# Editing a minibinder against a Polyangium STAS/SEC14 domain-containing protein

The target is a STAS/SEC14 domain-containing protein from Polyangium.

Target sequence: MQHDTPHIVAIGPAHRLTFEPPDLVVLSWNGEVEPEHMRAFYDVLADVSGGRQLLVLLDMTRTIEPGSKTRKMAVEDPRTQLMGALALVNASFRMRVIVTMMDKAVSIFRGQTRRTTCFDDERAAREWLATQRPHLSRIDLASAS

Starting binder, the first baseline: QSEEEEDEFDKYWDLMDEVADVAEKIYKKFKKMNDKEIQGKLEKALMELVDAAMERFAEEMFQ

This is the structural model for those sequences.
């Protein structure tokens, strides 16, 4: 995948991902997120990363809380490590608690502390993510092959 | 055997749902307060408490 070209990726019938080179992924979870949608999201992350972590903005305005199977897959897939910084926009308080607990599980499974922050405004989220860019590291998933 | 290991994961995710449910009930009571500064501080404190409690629990379950 060419890292220089912004593009839009559909995930399932309702979700939308926009890649903004070189390292920003903006994802709208619209409705329920199934395990296959999360897997497709991780496929895109791996495709655009070029071996480095990414900045991820999740627009959760219309998100239905993911079920336990989707949450488990999201934590256990090693590609979760590609999210170096994660901004949640318009997440409900309940979703903020759930993501916090998922971050703890990721930290234990992967030994990696991901920085996650919640915002009520996309502009603020983008500004914060830009401050996180210097902390992105290289991730070598090729050893799994 | 492998089904028993999945049961431990299910217990963690069930606990996650219970913690989120309680935290949401408390949050809704804070949200009814008519003082945005105090409400903000209480929300931050609640999230810090959730974070600290679950950090220790996750370490014990997933060592």
């Amino acid at each position: 995948m060419q890292h220089d070209t912004p593009h839009i990726v559909a995930i399932g019938p309702a979700h939308r991902l926009t890649f903004e080179p070189p390292d920003l992924v903006v994802l709208s979870w619209n409705g329920e997120v199934e395990p296959e949608h999360m897997r497709a999201f991780y496929d895109v992350l791996a495709d655009v990363s070029g071996g480095r972590q990414l900045l991820v903005l999740l627009d959760m305005t219309r998100t239905i809380e993911p079920g336990s199977k989707t949450r488990k897959m999201a934590v256990e897939d090693p590609r979760t490590q590609l999210m170096g910084a994660l901004a949640l926009v318009n997440a409900s308080f309940r979703m903020r608690v759930i993501v916090t607990m998922m971050d703890k599980a990721v930290s234990i499974f992967r030994g990696q502390t991901r920085r996650t922050t919640c915002f009520d405004d996309e502009r603020a989220a983008r500004e914060w993510l830009a401050t996180q860019r210097p902390h992105l590291s290289r991730i070598d998933l090729a050893s799994a092959s | 055997q492998s089904e028993e290991e999945e049961d431990e994961f299910d217990k963690y995710w069930d606990l996650m749902d219970e913690v989120a449910d309680v935290a949401e009930k408390i949050y809704k009571k804070f949200k009814k307060m008519n003082d945005k500064e105090i409400q903000g501080k209480l929300e931050k404190a609640l999230m810090e408490l959730v974070d600290a409690a679950m950090e220790r629990f996750a370490e014990e379950m997933f060592q």

All structures and outcomes here are computed predictions, with no binding measurements behind them.

## Y12V, D21N and A58E

The binder edits Y12V and D21N in helix 1, with A58E in helix 2, give a variant that ranks lower than the baseline. Originally, Y12 hydrogen-bonds to the target's M101 backbone and rests on A105, D21 forms a salt bridge with target R94, and A58 grazes target I108. The variant cannot be placed reliably on the target, so the responsible edit is unclear. None is kept.

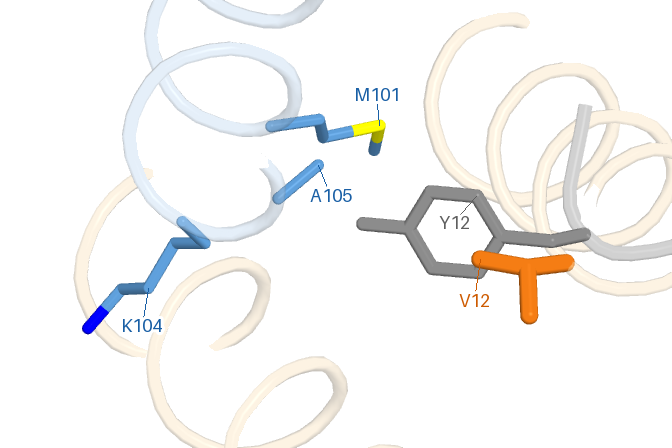
Y12V beside target M101, K104 and A105, with the old side chain gray, the new one orange and target residues blue. The close-ups each come from a single predicted structure, whose polar contacts are dashed; the text follows the consensus of the predictions, so the two can differ.

## F62Y

F62Y, in the binder's terminal loop, leaves the ranking about the same. Phenylalanine touches target I108 and F109, while tyrosine keeps only I108. New contacts elsewhere, including binder W13 with target M102, may offset that loss. The baseline keeps F62.

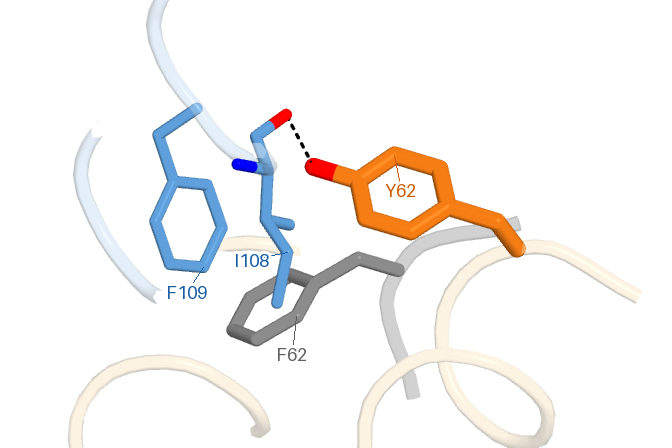
F62Y near target I108 and F109, with the old binder overlaid on the new pose.

## W13E and E59W

With W13E in helix 1 and E59W in helix 2, the binder ranks about level with the baseline. W13 lies against target K72 and V75. Glutamate instead hydrogen-bonds to the target's S68 backbone and pairs with R71, so polar contacts may be compensating for the missing ring. Either residue at position 59 only skims target I108. Neither edit carries forward.

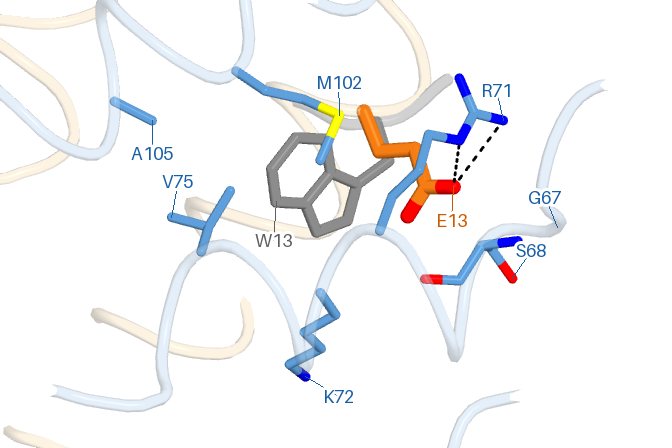
W13E among target residues including S68, R71, K72 and V75.

## W13V and D21S

Pairing W13V with D21S in binder helix 1 makes no clear difference. Valine loses target V75 but touches S68 and K72, and serine replaces the salt bridge to target R94 with a hydrogen bond. Neither the large ring nor that charge pair seems essential. The baseline stays.

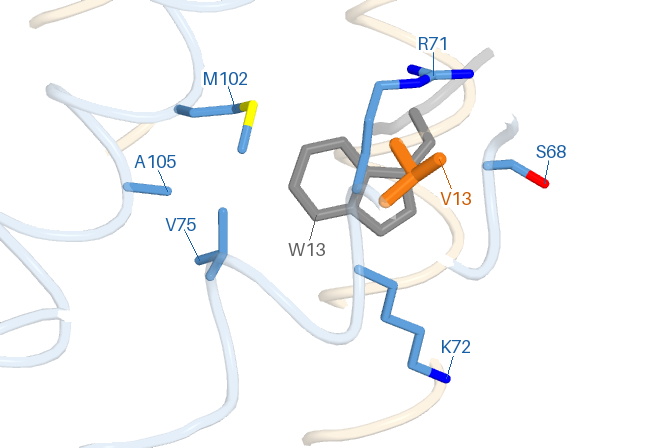
W13V with target S68, R71, K72 and V75 nearby.

## Y27F

The helix 1 edit Y27F ranks alongside the baseline. Both rings sit against target F93, suggesting that the binder's tyrosine hydroxyl adds little to this hydrophobic contact. Y27 remains.

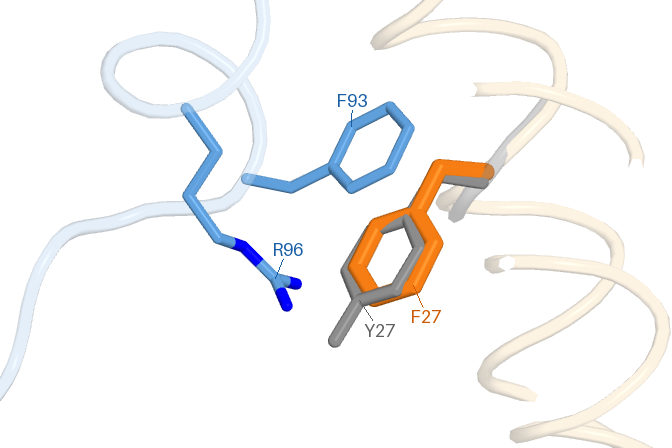
Y27F next to target F93 and R96.

## E55M

After E55M in binder helix 2, the rank is essentially unchanged. Methionine still lies along target K104 but cannot form glutamate's salt bridge, and binder E6 gains a contact with target K72. Lysine has a long hydrocarbon stem, which may explain why a nonpolar neighbor is tolerated. The edit is set aside.

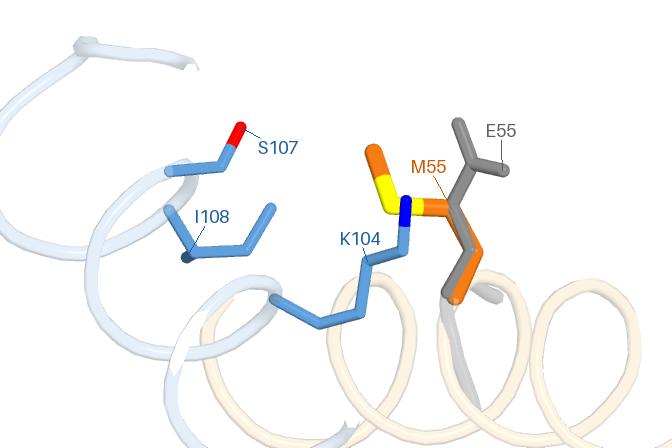
E55M alongside target K104, S107 and I108.

## E43D

Shortening a helix 2 side chain with E43D produces a near tie. Binder E43 hardly reaches target R96, whereas aspartate forms a salt bridge with it. Binder F9 and A23 also pick up target V75 and F93, respectively. Added contacts do not guarantee a higher rank, and E43 stays.

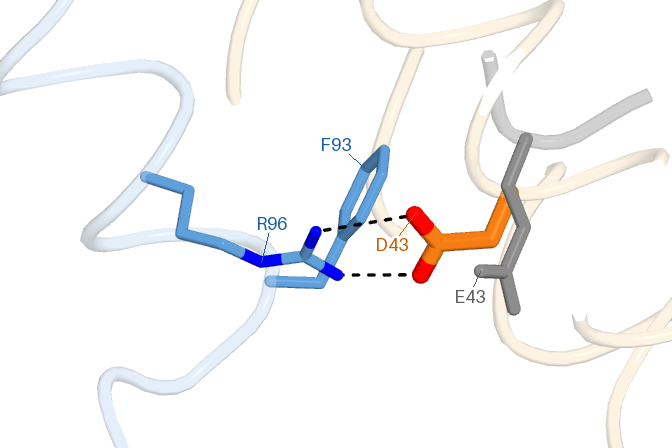
E43D beside target F93 and R96.

## F9Y, Y27L and M47Y

Together, F9Y and Y27L in helix 1 and M47Y in helix 2 rank much like the baseline. Binder Y9 keeps target E76 and F109 and adds a hydrogen bond to E76, while L27 preserves the contact with target F93. Position 47 trades the target's F93 and V97 for R96 and T100, hydrogen-bonding to the latter. Polar gains may balance lost hydrophobic packing. The baseline is retained.

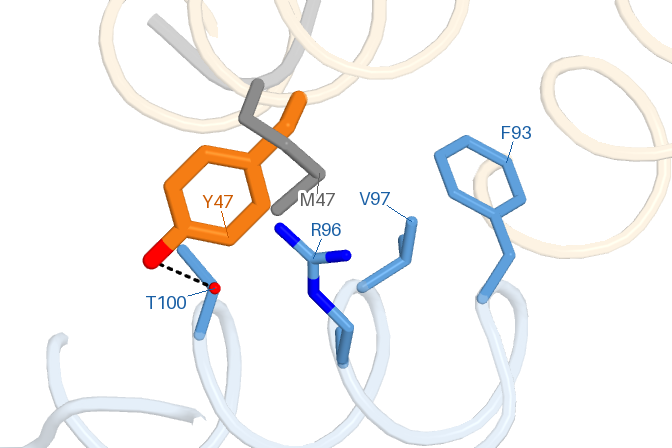
M47Y among target F93, R96, V97 and T100.

## E6D and D51E

The rank holds steady with E6D in helix 1 and D51E in helix 2. Binder position 6 gives up a marginal contact with target K72. The longer E51 still touches target T100 and K104 but loses the K104 salt bridge, so conserving a charge need not conserve its pairing. Neither edit is adopted.

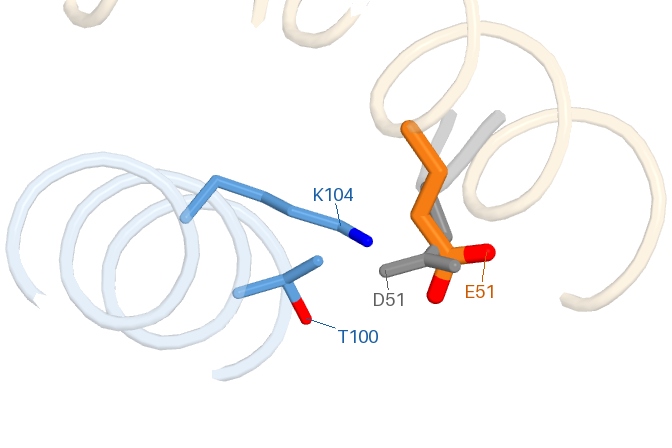
D51E near target T100 and K104.

## D17M

D17M in binder helix 1 ranks roughly even with the baseline. Aspartate has mixed surroundings, attracted to target R71 but close to the negative E65. Methionine removes both interactions and reaches target I98. Nearby, binder W13 shifts from target K72 toward M101 and M102, and binder Y12 loses its hydrogen bond. These changes plausibly cancel, and D17 stays.

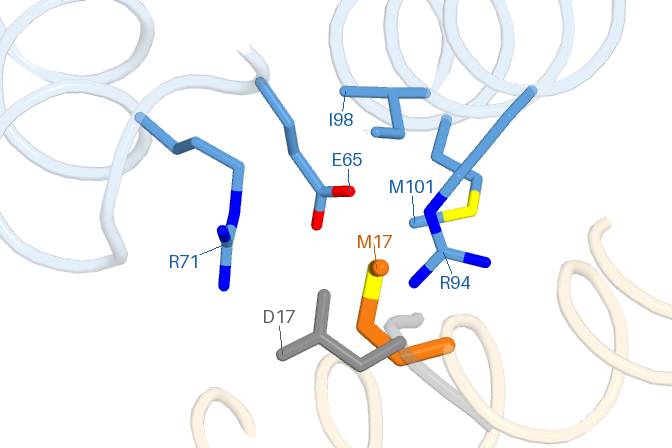
D17M surrounded by target E65, R71, R94, I98 and M101.

## F9W, A20F and A58F

Combining F9W and A20F in helix 1 with A58F in helix 2 lowers the rank. In the baseline, F9 meets target E76 and F109, A20 meets target R94, and A58 brushes target I108. All three edits add bulk, so crowding is possible, but the variant has no dependable bound model in which to check. It is discarded.

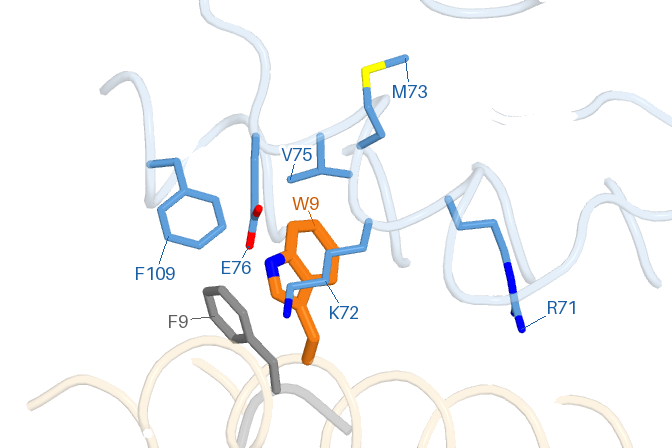
F9W near target K72, V75, E76 and F109, with the variant overlaid on the earlier design's pose.

## A20Q, V50E and A58G

The variant carrying A20Q in helix 1 and V50E and A58G in helix 2 ranks lower. Beforehand, A20 touches target R94, while V50 and A58 sit at the fringes of target V97 and I108. The new placement is uncertain. A charge beside valine could be costly, as could glycine within a helix, but neither is tested alone. The baseline stands.

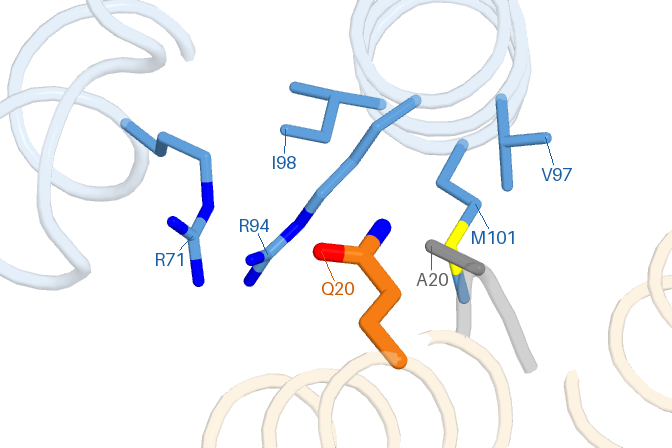
A20Q with target R71, R94, V97, I98 and M101.

## Y27I

Y27I in helix 1 brings no appreciable change in rank. Isoleucine maintains the contact with target F93, as phenylalanine and leucine do, so this binder position appears not to need a ring. The starting sequence is still the baseline.

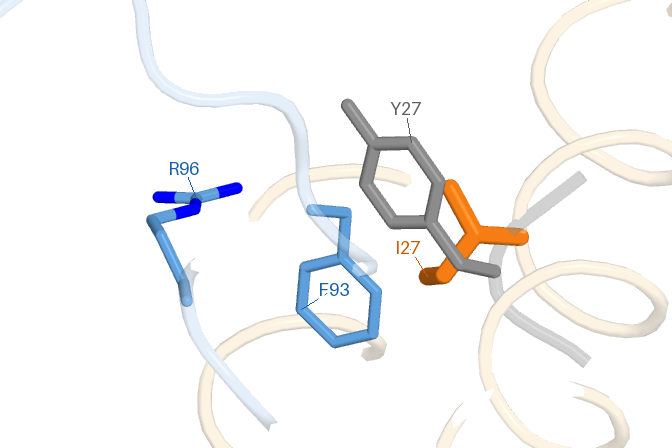
Y27I beside target F93 and R96.

## M16Q and M47L

With M16Q in helix 1 and M47L in helix 2, the binder ranks far higher. M16 lies against target R71, M101 and M102; glutamine keeps M101 and hydrogen-bonds to R71. Leucine at 47 retains target F93 and V97 and adds R96. Elsewhere, the binder's W13 backbone bonds to target R71, D14 bonds to target S68, and V50 settles against target V97, although Y12 loses its hydrogen bond.

Glutamine may suit a boundary between charged and nonpolar surface, while leucine may fit the hydrophobic patch more snugly than flexible methionine. Their contributions cannot be separated, and both enter the new baseline.

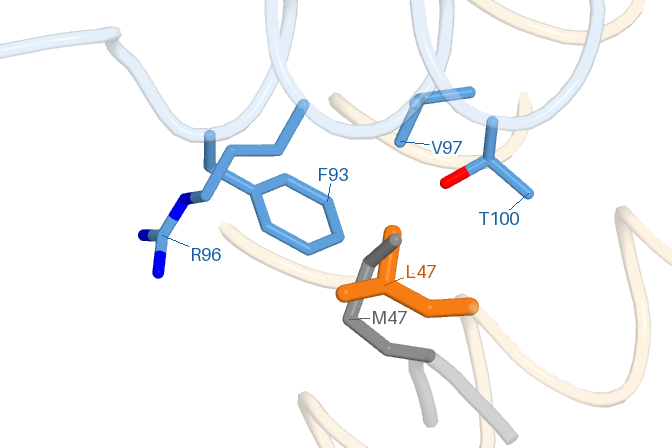
M47L among target F93, R96, V97 and T100.

## F9L and D21P

F9L and D21P, both in binder helix 1, rank far lower than this baseline. Before the edits, F9 contacts target K72, E76 and F109, and D21 pairs with target R94. Afterward, no trustworthy binding arrangement emerges. Proline lacks the backbone hydrogen needed in mid-helix, making it a reasonable suspect, though losing the ring at 9 may also matter. Both edits are dropped.

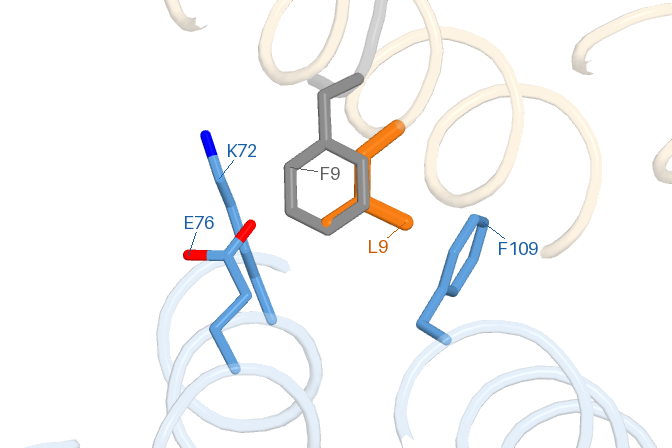
F9L near target K72, E76 and F109.

## E5D

On its own, E5D in helix 1 ranks lower. Neither residue makes a lasting target contact, yet the hydrogen bond from binder D14 to target S68 disappears. Direct contacts do not explain this result; aspartate's weaker preference for helices is one possible cause. E5 is retained.

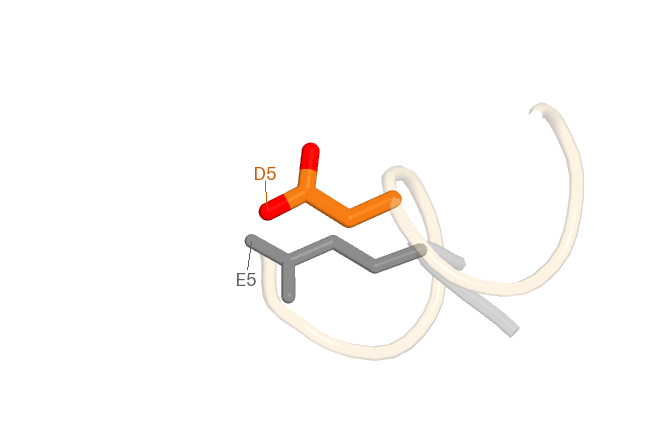
E5D on the binder, with no target residue near enough to draw.

## A20L

A20L in binder helix 1 moves the design higher in rank. Alanine reaches only target R94, whereas leucine also covers V97 and I98. The close approach of binder D17 to the like-charged target E65 also disappears. Burying more hydrophobic surface is a likely reason for the predicted gain. Size alone may not suffice, since the variants with phenylalanine or glutamine here rank lower, albeit with other edits present. L20 joins the baseline.

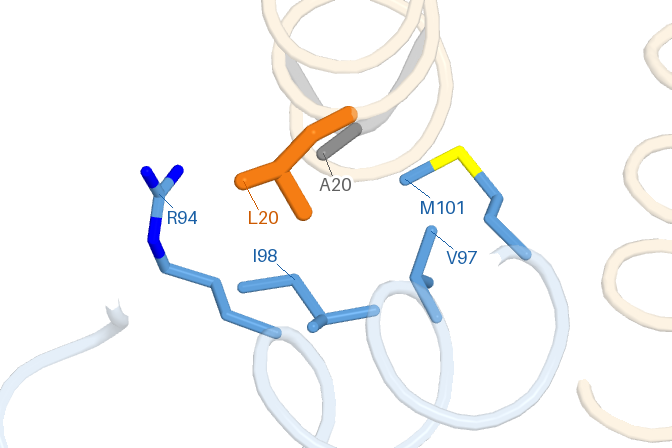
A20L alongside target R94, V97, I98 and M101.

## E6K, W13I and Y27H

The helix 1 combination of E6K, W13I and Y27H ranks higher. Reversing the charge at binder position 6 switches its salt bridge from target K72 to E76. I13 keeps target R71 and K72, including its backbone hydrogen bond to R71, but gives up tryptophan's reach to V75, A105 and F109. H27 stays against target F93.

Binder F9 now touches target V75, while binder D10 loses its salt bridge to target K72 and approaches the negative E76. The new charge pair and repacking may outweigh these losses, but no single edit can be credited. All three carry forward.

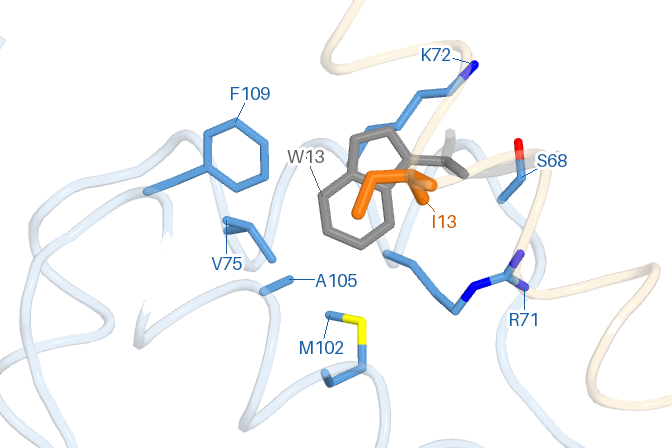
W13I among target residues including R71, K72, V75, A105 and F109.

## F9N and L47K

Introducing F9N in helix 1 and L47K in helix 2 sends the rank far lower. N9 keeps target E76 and F109 but loses K72 and V75. K47 leaves target F93, R96 and V97 and only grazes T100. The binder also loses the K6 salt bridge and the hydrogen bonds from I13 and D14. Removing hydrophobic side chains at both ends of the interface probably loosens the fit, and target R96 may repel the lysine. The baseline is unchanged.

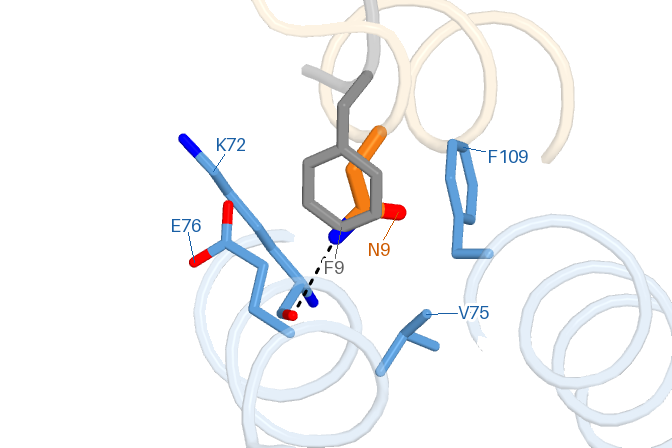
F9N beside target K72, V75, E76 and F109.

## The resulting design

The best design carries E6K, W13I, M16Q, A20L, Y27H and M47L. It ranks far higher than the start, and its interface is predicted with confidence.

Final binder sequence: QSEEEKDEFDKYIDLQDEVLDVAEKIHKKFKKMNDKEIQGKLEKALLELVDAAMERFAEEMFQ

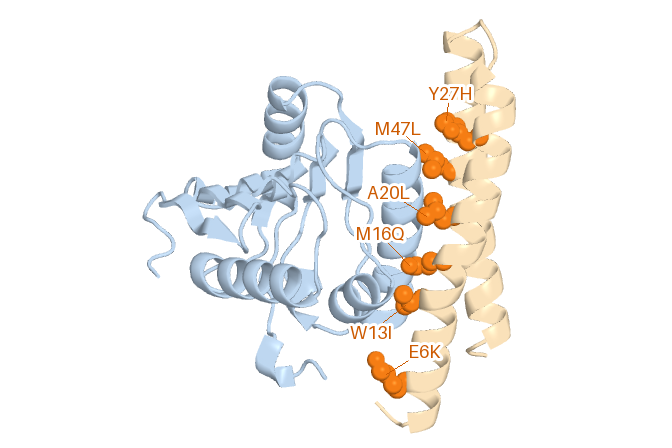
The whole final complex, with the target pale blue, the binder pale orange and side chains that differ from the start as orange spheres.

## What this target wants from a binder

The predictions favor aliphatic coverage of the target helix bearing F93, V97, I98 and M101. Binder L20 and L47 supply it, supported by V19, A23, L46, V50 and M54. Leucine at 20 has the cleanest evidence, because it raises the rank alone. At the other end, the models favor an aromatic residue at binder position 9, against target V75, E76 and F109.

Polar groups are favored where they have a partner: binder Q16 and D17 with target R71, D14 with target S68 and K72, and K6 with target E76. Q16 and K6 are supported only as parts of combined edits. Binder positions 13 and 27 accept varied side chains, with isoleucine and histidine in the best design, and individual salt bridges to target R94 and K104 appear replaceable.

The predictions argue against charges at binder positions 47 and 50, asparagine at 9 and proline within helix 1. They also suggest keeping A58 beside target I108, since every variant replacing it ranks lower. Each of those warnings comes from combined edits. E5D ranks lower by itself, so the predictions favor keeping glutamate at binder position 5, even though it has no lasting contact with the target.